# Mutating a helical minibinder against ribosomal silencing factor RsfS

The binder covers a patch of β-strands, flanking loops and a short stretch of helix on ribosomal silencing factor RsfS from a Planctomycetota bacterium. The surface mixes hydrophobic and charged side chains. All structures and binding outcomes here come from computed models of the complex, not from measurement.

Target sequence: MPDETPEPRRLNCSSRQLALYAAARMLDKGGEDVAVLALVPGTRIFDYIVLASGRSERQTTTLAAEVYHFCKRHQIPHRPVEGAQGWRVVDCFDVVVHAFTEEQRAYYDLDHLWSDAETLDLARELPLLPPVDDDEDTAG

Starting binder, 63 residues: QSSAALASLVRRALRALGGPGGIMILITILIAMNRAKKAGDEELYEELMEALEEVIEERKKRQ

The two are predicted to dock like this:
Amino acid sequence: MPDETPEPRRLNCSSRQLALYAAARMLDKGGEDVAVLALVPGTRIFDYIVLASGRSERQTTTLAAEVYHFCKRHQIPHRPVEGAQGWRVVDCFDVVVHAFTEEQRAYYDLDHLWSDAETLDLARELPLLPPVDDDEDTAG
Amino acid sequence: QSSAALASLVRRALRALGGPGGIMILITILIAMNRAKKAGDEELYEELMEALEEVIEERKKRQ
């Protein structure tokens, strides 16, 4: 590649903002029942869990890939997508993103695993996110 | 409420996640702990808590 590519686009965001960006990306791709949970301080495992339902196993892959691509494009630390058969996970260290089919989500019940977690009000918080200058279809 | 039911849950979760990855192990332990807590199985809950602490420490070293 020629060296005229712009310097890497590093998105400087908090873990809370990252969780909200991931939620927004999955909503844009048709994710359902999207939720962001803030874990109670002191658990020390991760700070936020993002949950979304896909209408099919294929859509869960699409939802997770959207988050993975967002992280890769903006140089946000992350691991490769993991999981199979209607449960996909993107580990962004302080933020862990889950895409489930409805059947898998109900069975494992991660929504209630953290019963004392704060559920973020997405309708209130998503409009407050700083805009991201992102051309998601041309990241190649 | 039985250890057999929890073992089945763990195996199903690992199969669904495609095997024991670092984050998948962590999530599976969390799910099992929640089920042990609901079942009142204090001994299993405490064993899983110890395993969780080890996985958390390993995860921190890899960040």
């Amino acid at each position: 590649m020629p060296d005229e590519t712009p310097e890497p686009r590093r998105l400087n965001c908090s873990s809370r903002q990252l969780a909200l960006y991931a939620a927004a990306r999955m909503l844009d791709k048709g994710g359902e029942d999207v939720a962001v949970l803030a874990l109670v301080p002191g658990t020390r495992i991760f700070d936020y869990i993002v949950l979304a339902s896909g209408r099919s196993e294929r859509q869960t892959t699409t939802l997770a890939a959207e988050v993975y691509h967002f992280c890769k494009r903006h140089q946000i630390p992350h691991r490769p997508v993991e999981g199979a058969q209607g449960w996909r996970v993107v580990d962004c260290f302080d933020v862990v993103v889950h895409a489930f089919t409805e059947e898998q989500r109900a069975y494992y019940d991660l929504d209630h695993l953290w019963s004392d977690a704060e559920t973020l009000d997405l309708a209130r918080e998503l409009p407050l996110l700083p805009p991201v200058d992102d051309d998601e279809d041309t990241a190649g | 409420q039985s250890s057999a039911a929890l073992a089945s849950l763990v195996r199903r979760a690992l199969r669904a996640l495609g095997g024991p990855g670092g984050i998948m192990i962590l999530i599976t332990i969390l799910i099992a702990m929640n089920r042990a807590k609901k079942a009142g199985d204090e001994e299993l809950y405490e064993e899983l808590m110890e395993a969780l602490e080890e996985v958390i420490e390993e995860r921190k070293k890899r960040q």

The binder's second helix lies across target strand residues including Glu82, Trp87, Val89 and Asp91, and reaches Ile45, Phe46, Tyr107 and Leu113. Its third helix and C-terminus meet the target near Ile45, Arg79, Asp91 and Phe93. Each mutant is made from the best design so far and compared with it.

## The third helix at target Asp91 and Phe93

With L17F+R35M+R59H, the binder's predicted hold on the target is much looser. Binder Arg59 normally forms a salt bridge with target Asp91, hydrogen bonds to the Phe93 backbone and rests against that residue. Binder Arg35 hydrogen bonds to the target's Tyr107 backbone, while Leu17, in a loop, has no lasting contact. Histidine is shorter than arginine and mostly neutral, and methionine cannot donate a side-chain hydrogen bond. The mutant cannot be placed reliably, so its own contacts are unknown.

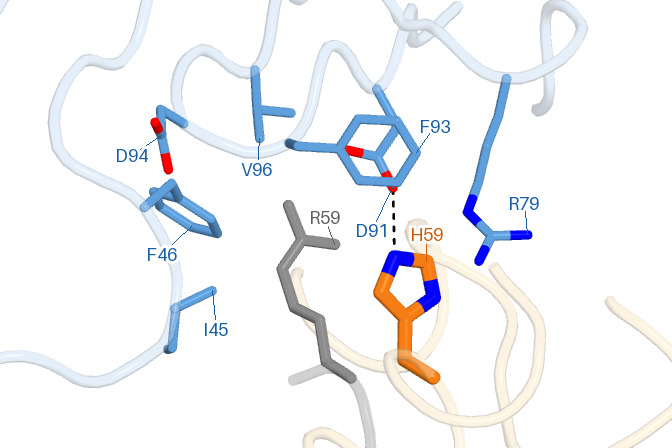
R59H near target Asp91 and Phe93, with the old side chain in gray, the new one in orange and target residues in blue. Throughout, dashed lines are the polar contacts of just the one model drawn; only those that persist from model to model count as bonds in the text.

Owing to L26A+L52F+R59N, the modelled complex weakens. Binder Leu26 sits against target Ile45 and Phe46, and Leu52 only grazes Ile45. Alanine removes hydrophobic surface, phenylalanine adds bulk, and asparagine lacks arginine's charge and reach. Any of these could contribute, and the binding mode is uncertain.

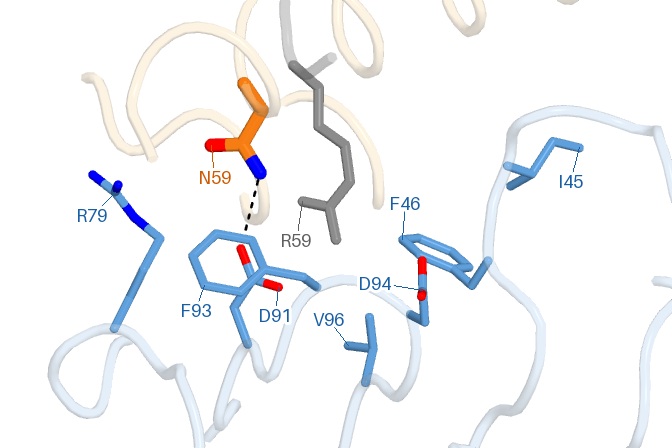
R59N near target Arg79, Asp91 and Phe93.

R59I alone is computed to be negative for binding. Its placement is again doubtful, but the loss now belongs to one position. Isoleucine can supply neither the salt bridge to target Asp91 nor the hydrogen bond to the Phe93 backbone, which suggests that these polar interactions help anchor the third helix.

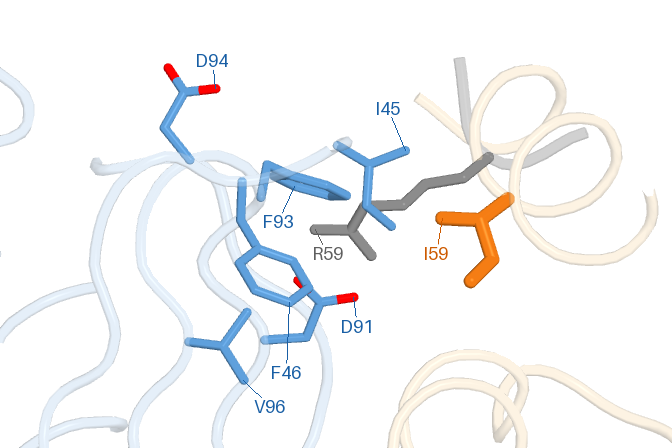
R59I near target Asp91, Phe93 and Val96.

## The second helix, from the strands to target Leu113

Following A16Q+I23K+L30W, predicted affinity decreases sharply. Binder Ile23 fits among target Glu82, Val89, Asp91 and Val96, Leu30 leans on target Ile45, and Ala16 in the first helix is off the interface. Despite the nearby acids, lysine may be too long and too charged for a site partly lined with valines, and tryptophan may crowd Ile45. No dependable model of the complex is available to test either idea.

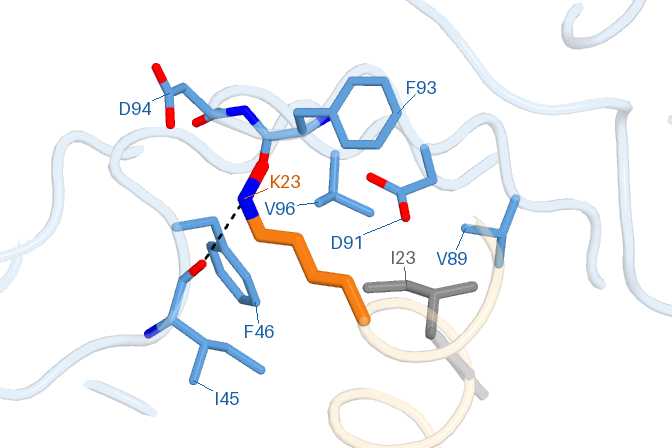
I23K near target Val89, Asp91 and Val96.

With L17V+L30A+R35V, the predicted hold is looser. Shortening binder Leu30 probably uncovers target Ile45, and valine cannot reproduce the hydrogen bond from Arg35 to the target's Tyr107 backbone. The mutant's position is unresolved, and the loss cannot be assigned to one mutation.

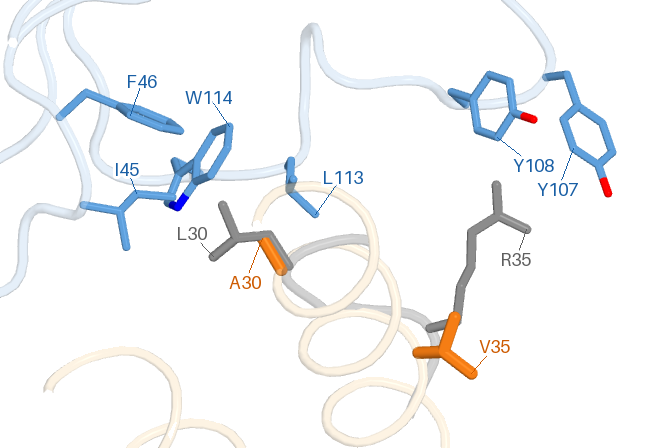
L30A and R35V, with target Ile45, Phe46, Tyr107 and Leu113.

After K38R, the modelled complex stays about as strong as before. Neither lysine nor arginine at this second-helix position keeps in touch with the target, and the charge is conserved. The mutation is not carried forward.

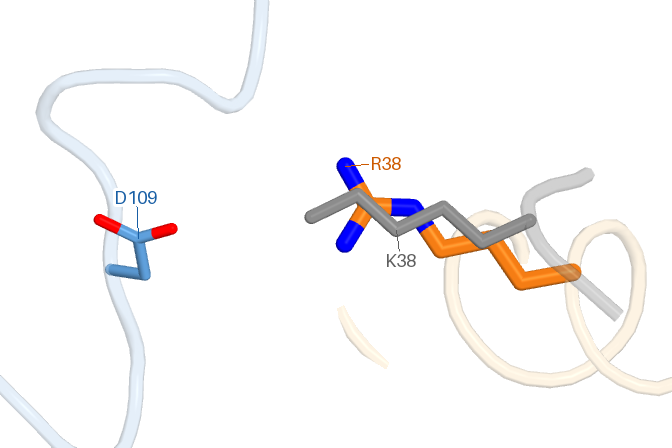
K38R beside target Asp109.

N34I+R59S is computed to be strongly negative for binding. Binder Asn34 lies against target Leu113, a neighbour that could in principle suit isoleucine. Serine, however, is uncharged and far shorter than the arginine that reaches target Asp91. The binding mode is unclear, and because a change at position 59 can cost binding by itself, N34I cannot be judged separately.

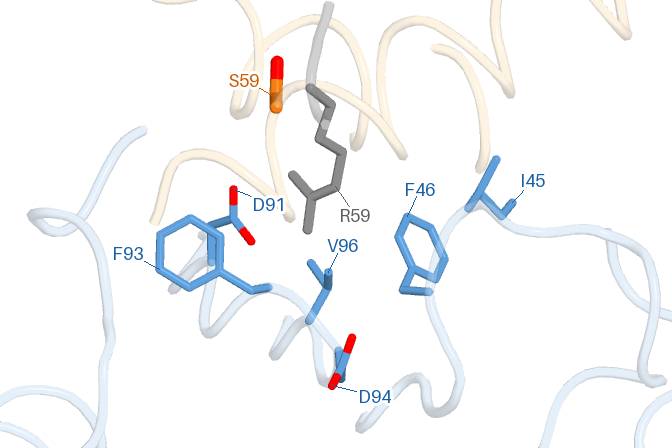
R59S near target Asp91 and Phe93, with the mutant overlaid on the earlier design's pose.

Following L9A+N34Q+E57G, predicted affinity is maintained. Binder Gln34 meets target Leu113 as asparagine does, and positions 9 and 57 stay out of contact. Binder Leu26 loses its contact with target Phe46 at no evident net cost. The starting binder remains the best design so far.

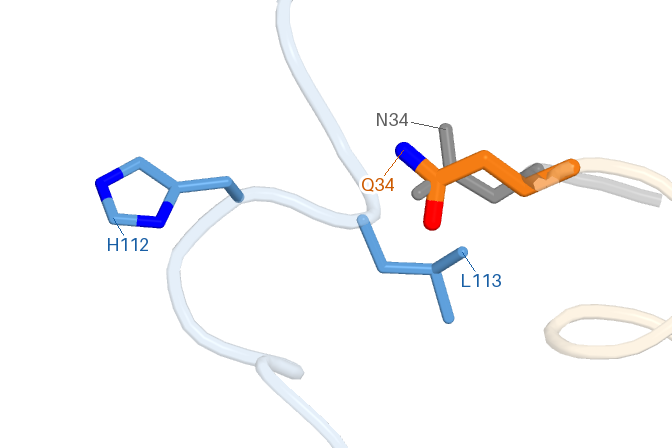
N34Q beside target His112 and Leu113.

## Around target Phe93 and Val89

With R12F+R59F, the predicted hold is looser. Binder Arg12, in the first helix, does not engage the target. Phenylalanine at position 59 could conceivably stack with target Phe93, but it offers nothing to the Asp91 carboxylate or the Phe93 backbone. The model does not settle on a trustworthy arrangement.

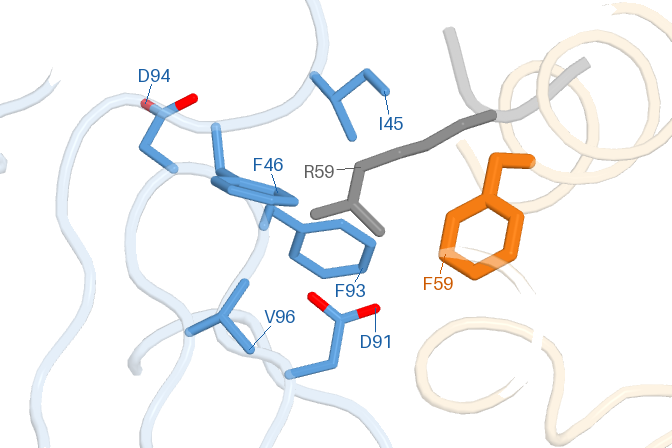
R59F near target Phe46, Asp91 and Phe93.

Owing to I23L+L30Y+I56F, the modelled complex weakens. Binder Leu30 and Ile56 both contact target Ile45, so two aromatic rings may overfill that space. Leucine keeps position 23 hydrophobic but changes its branching beside target Val89 and Val96. With the placement uncertain, these explanations remain tentative.

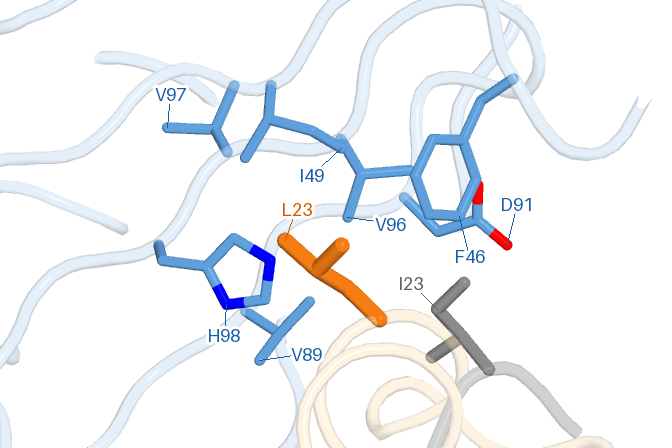
I23L near target Val89, Asp91 and Val96, with the mutant overlaid on the earlier design's pose.

R59Y alone is computed to be negative for binding, and it yields no reliable bound structure. Tyrosine offers a ring and a hydrogen-bond donor, but no positive charge for target Asp91. Together with R59I, this suggests that neither hydrophobic bulk nor a neutral hydroxyl substitutes for arginine's guanidinium group.

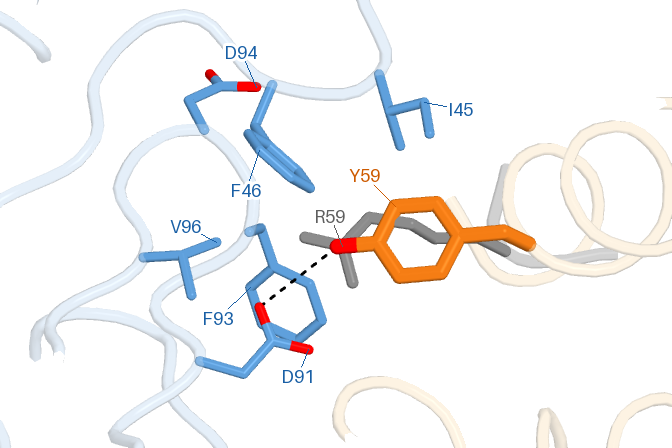
R59Y near target Phe46, Asp91 and Phe93.

Following I23R+Q63F, predicted affinity decreases sharply. The binder's terminal Gln63 rests on target Phe93, and Ile23 occupies the site bounded by target Glu82, Val89, Asp91 and Val96. The new contacts cannot be determined. Both mutants with a long cation at position 23 fare very poorly, hinting at a poor fit, although each carries other mutations.

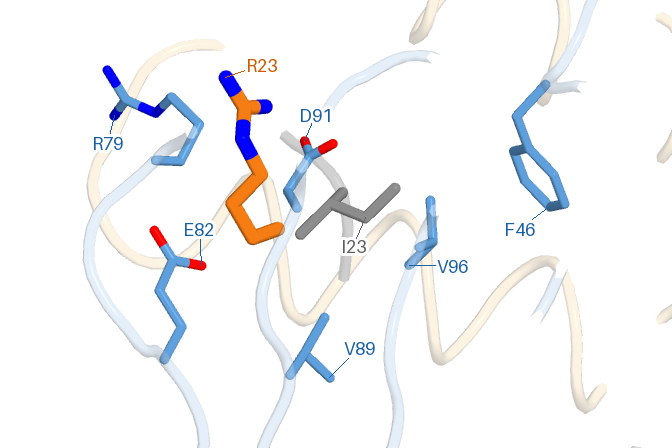
I23R among target Arg79, Glu82, Val89 and Asp91.

## The second helix at target Glu82 and Trp87

With R12K+G21K+I31V, the predicted hold is tighter. Binder Val31 retains the contact with target Tyr108 but gives up those that isoleucine makes with Trp87 and Leu110. Loop residue Gly21 only brushes target Glu82, and neither new lysine makes a persistent contact. Binder Met24, however, gains a backbone hydrogen bond with Glu82, so the start of the second helix may be better seated. No single mutation can be credited, and all three are carried forward.

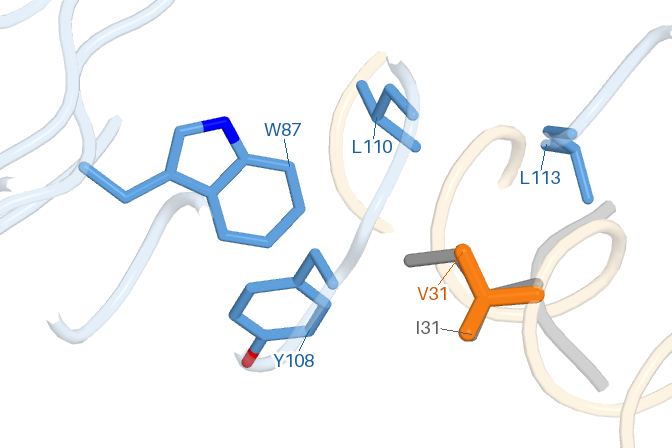
I31V near target Trp87, Tyr108 and Leu110.

Owing to G22I, the modelled complex strengthens. Glycine and isoleucine at the start of the binder's second helix both make only glancing contact with target Glu82, so the contacts do not explain the gain. Replacing a flexible glycine may steady the helix. This mutant becomes the best design so far.

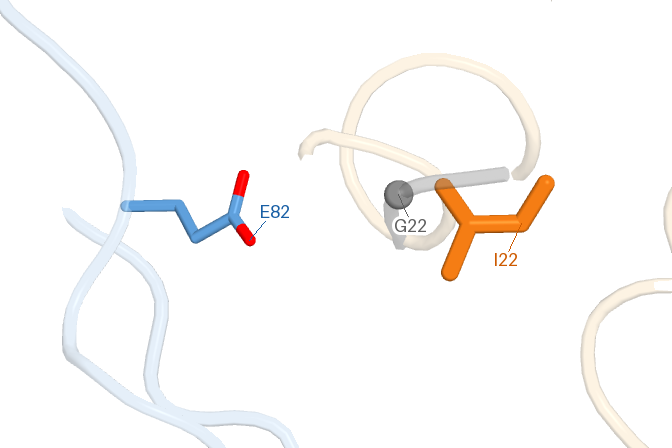
G22I beside target Glu82.

## The target's Ile45 and Phe93 loops

L26F+R59D is computed to be strongly negative for binding. In the best design so far, binder Arg59 hydrogen bonds to the target's Ile45 backbone as well as engaging Asp91 and Phe93. Aspartate would put a negative charge near Asp91, while phenylalanine at position 26 may crowd target Ile45 and Phe46. The mutant has no well-defined position on the target.

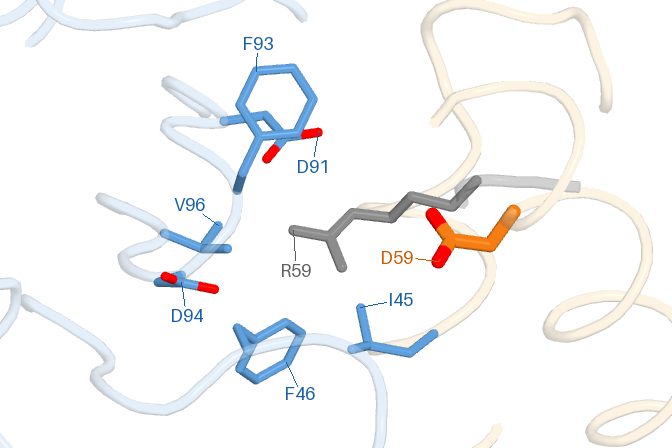
R59D near target Ile45, Asp91 and Phe93.

Following E57K+R59M, predicted affinity decreases sharply. Binder position 57 is out of contact before and after, whereas Met59 keeps none of arginine's interactions with target Ile45, Asp91 and Phe93. The binder shifts, with its Ile27 leaving target Phe46 and its Arg35 settling against target Tyr107. Methionine is long and flexible like arginine, so length without the charged tip appears insufficient.

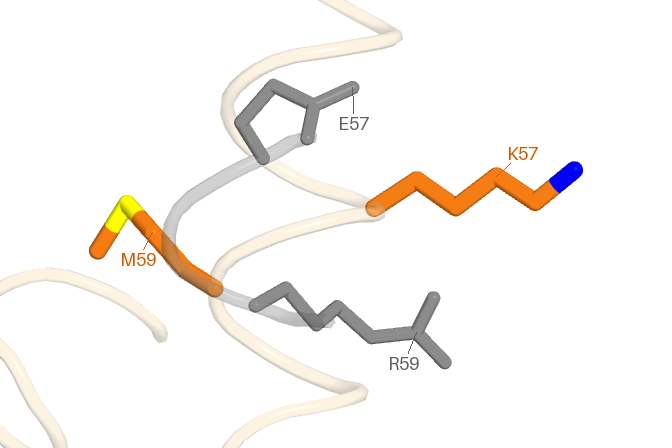
R59M and E57K, with the old binder overlaid on the new pose and no target residue close enough to draw.

## Target Arg79 and Leu113

With I23T+R62D, the predicted hold is tighter. Binder Thr23 retains contact with target Val89 and Asp91 and loses Val96. It adds hydrogen bonds to target Arg79, Glu82 and Asp91, along with a backbone hydrogen bond to Glu82. Threonine is β-branched like isoleucine, but its hydroxyl suits the site's charged rim.

In the same mutant, binder Asp62 forms a salt bridge with target Arg79, where Arg62 had brought two positive charges together, and it also meets Phe93. Binder Ile22 now lies against Arg79. Both mutations plausibly help, though neither is tested alone, and both are carried forward.

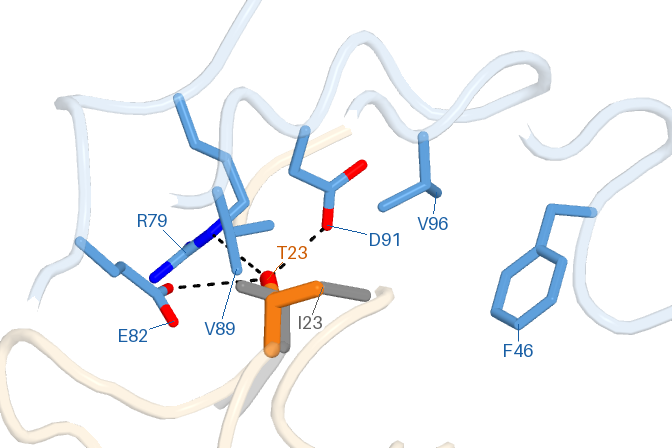
I23T among target Arg79, Glu82, Val89 and Asp91.

After A16F+N34E+E58K, the modelled complex stays about as strong as before. Binder Glu34 contacts target Leu113, as asparagine and glutamine do, and positions 16 and 58 remain off the interface. These mutations are not retained.

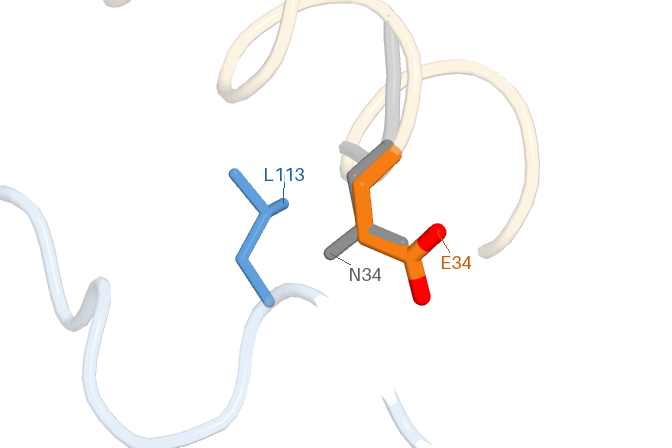
N34E beside target Leu113.

## The interface as a whole

The best design overall carries R12K+G21K+G22I+I23T+I31V+R62D. It is predicted to bind far better than the starting binder, and its interface is modelled with confidence. Here binder Lys21 hydrogen bonds to the target's Gly83 backbone, and binder Met24 extends over target Ala84, Trp87 and Val89.

Final binder: QSSAALASLVRKALRALGGPKITMILITILVAMNRAKKAGDEELYEELMEALEEVIEERKKDQ

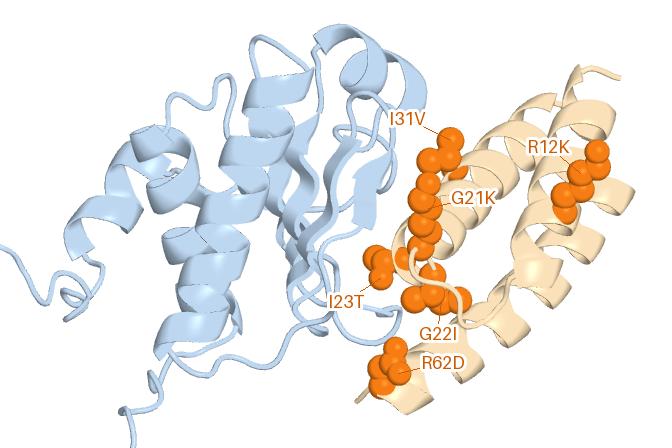
The whole final complex, with the target in pale blue, the binder in pale orange and side chains that differ from the start as orange spheres.

The predictions favor arginine at binder position 59, paired with target Asp91 and the Phe93 backbone. Every mutant lacking it fares worse, whether the replacement is aliphatic, aromatic, polar or acidic. Nearby, they favor a small, branched hydrogen-bonding residue at position 23 together with an acid at position 62, facing target Arg79. Isoleucine is preferred to glycine at position 22.

The favored hydrophobic face keeps binder Met24 and Ile27 over the target strands, and medium-sized aliphatic side chains at positions 26, 30 and 56 around target Ile45. Arg35 is retained for the target's Tyr107 backbone, while position 34 accepts asparagine, glutamine or glutamate. On the weaker evidence of combined mutations, the predictions argue against long cations at position 23, against losing Arg35, and against either aromatic bulk or truncation to alanine beside target Ile45.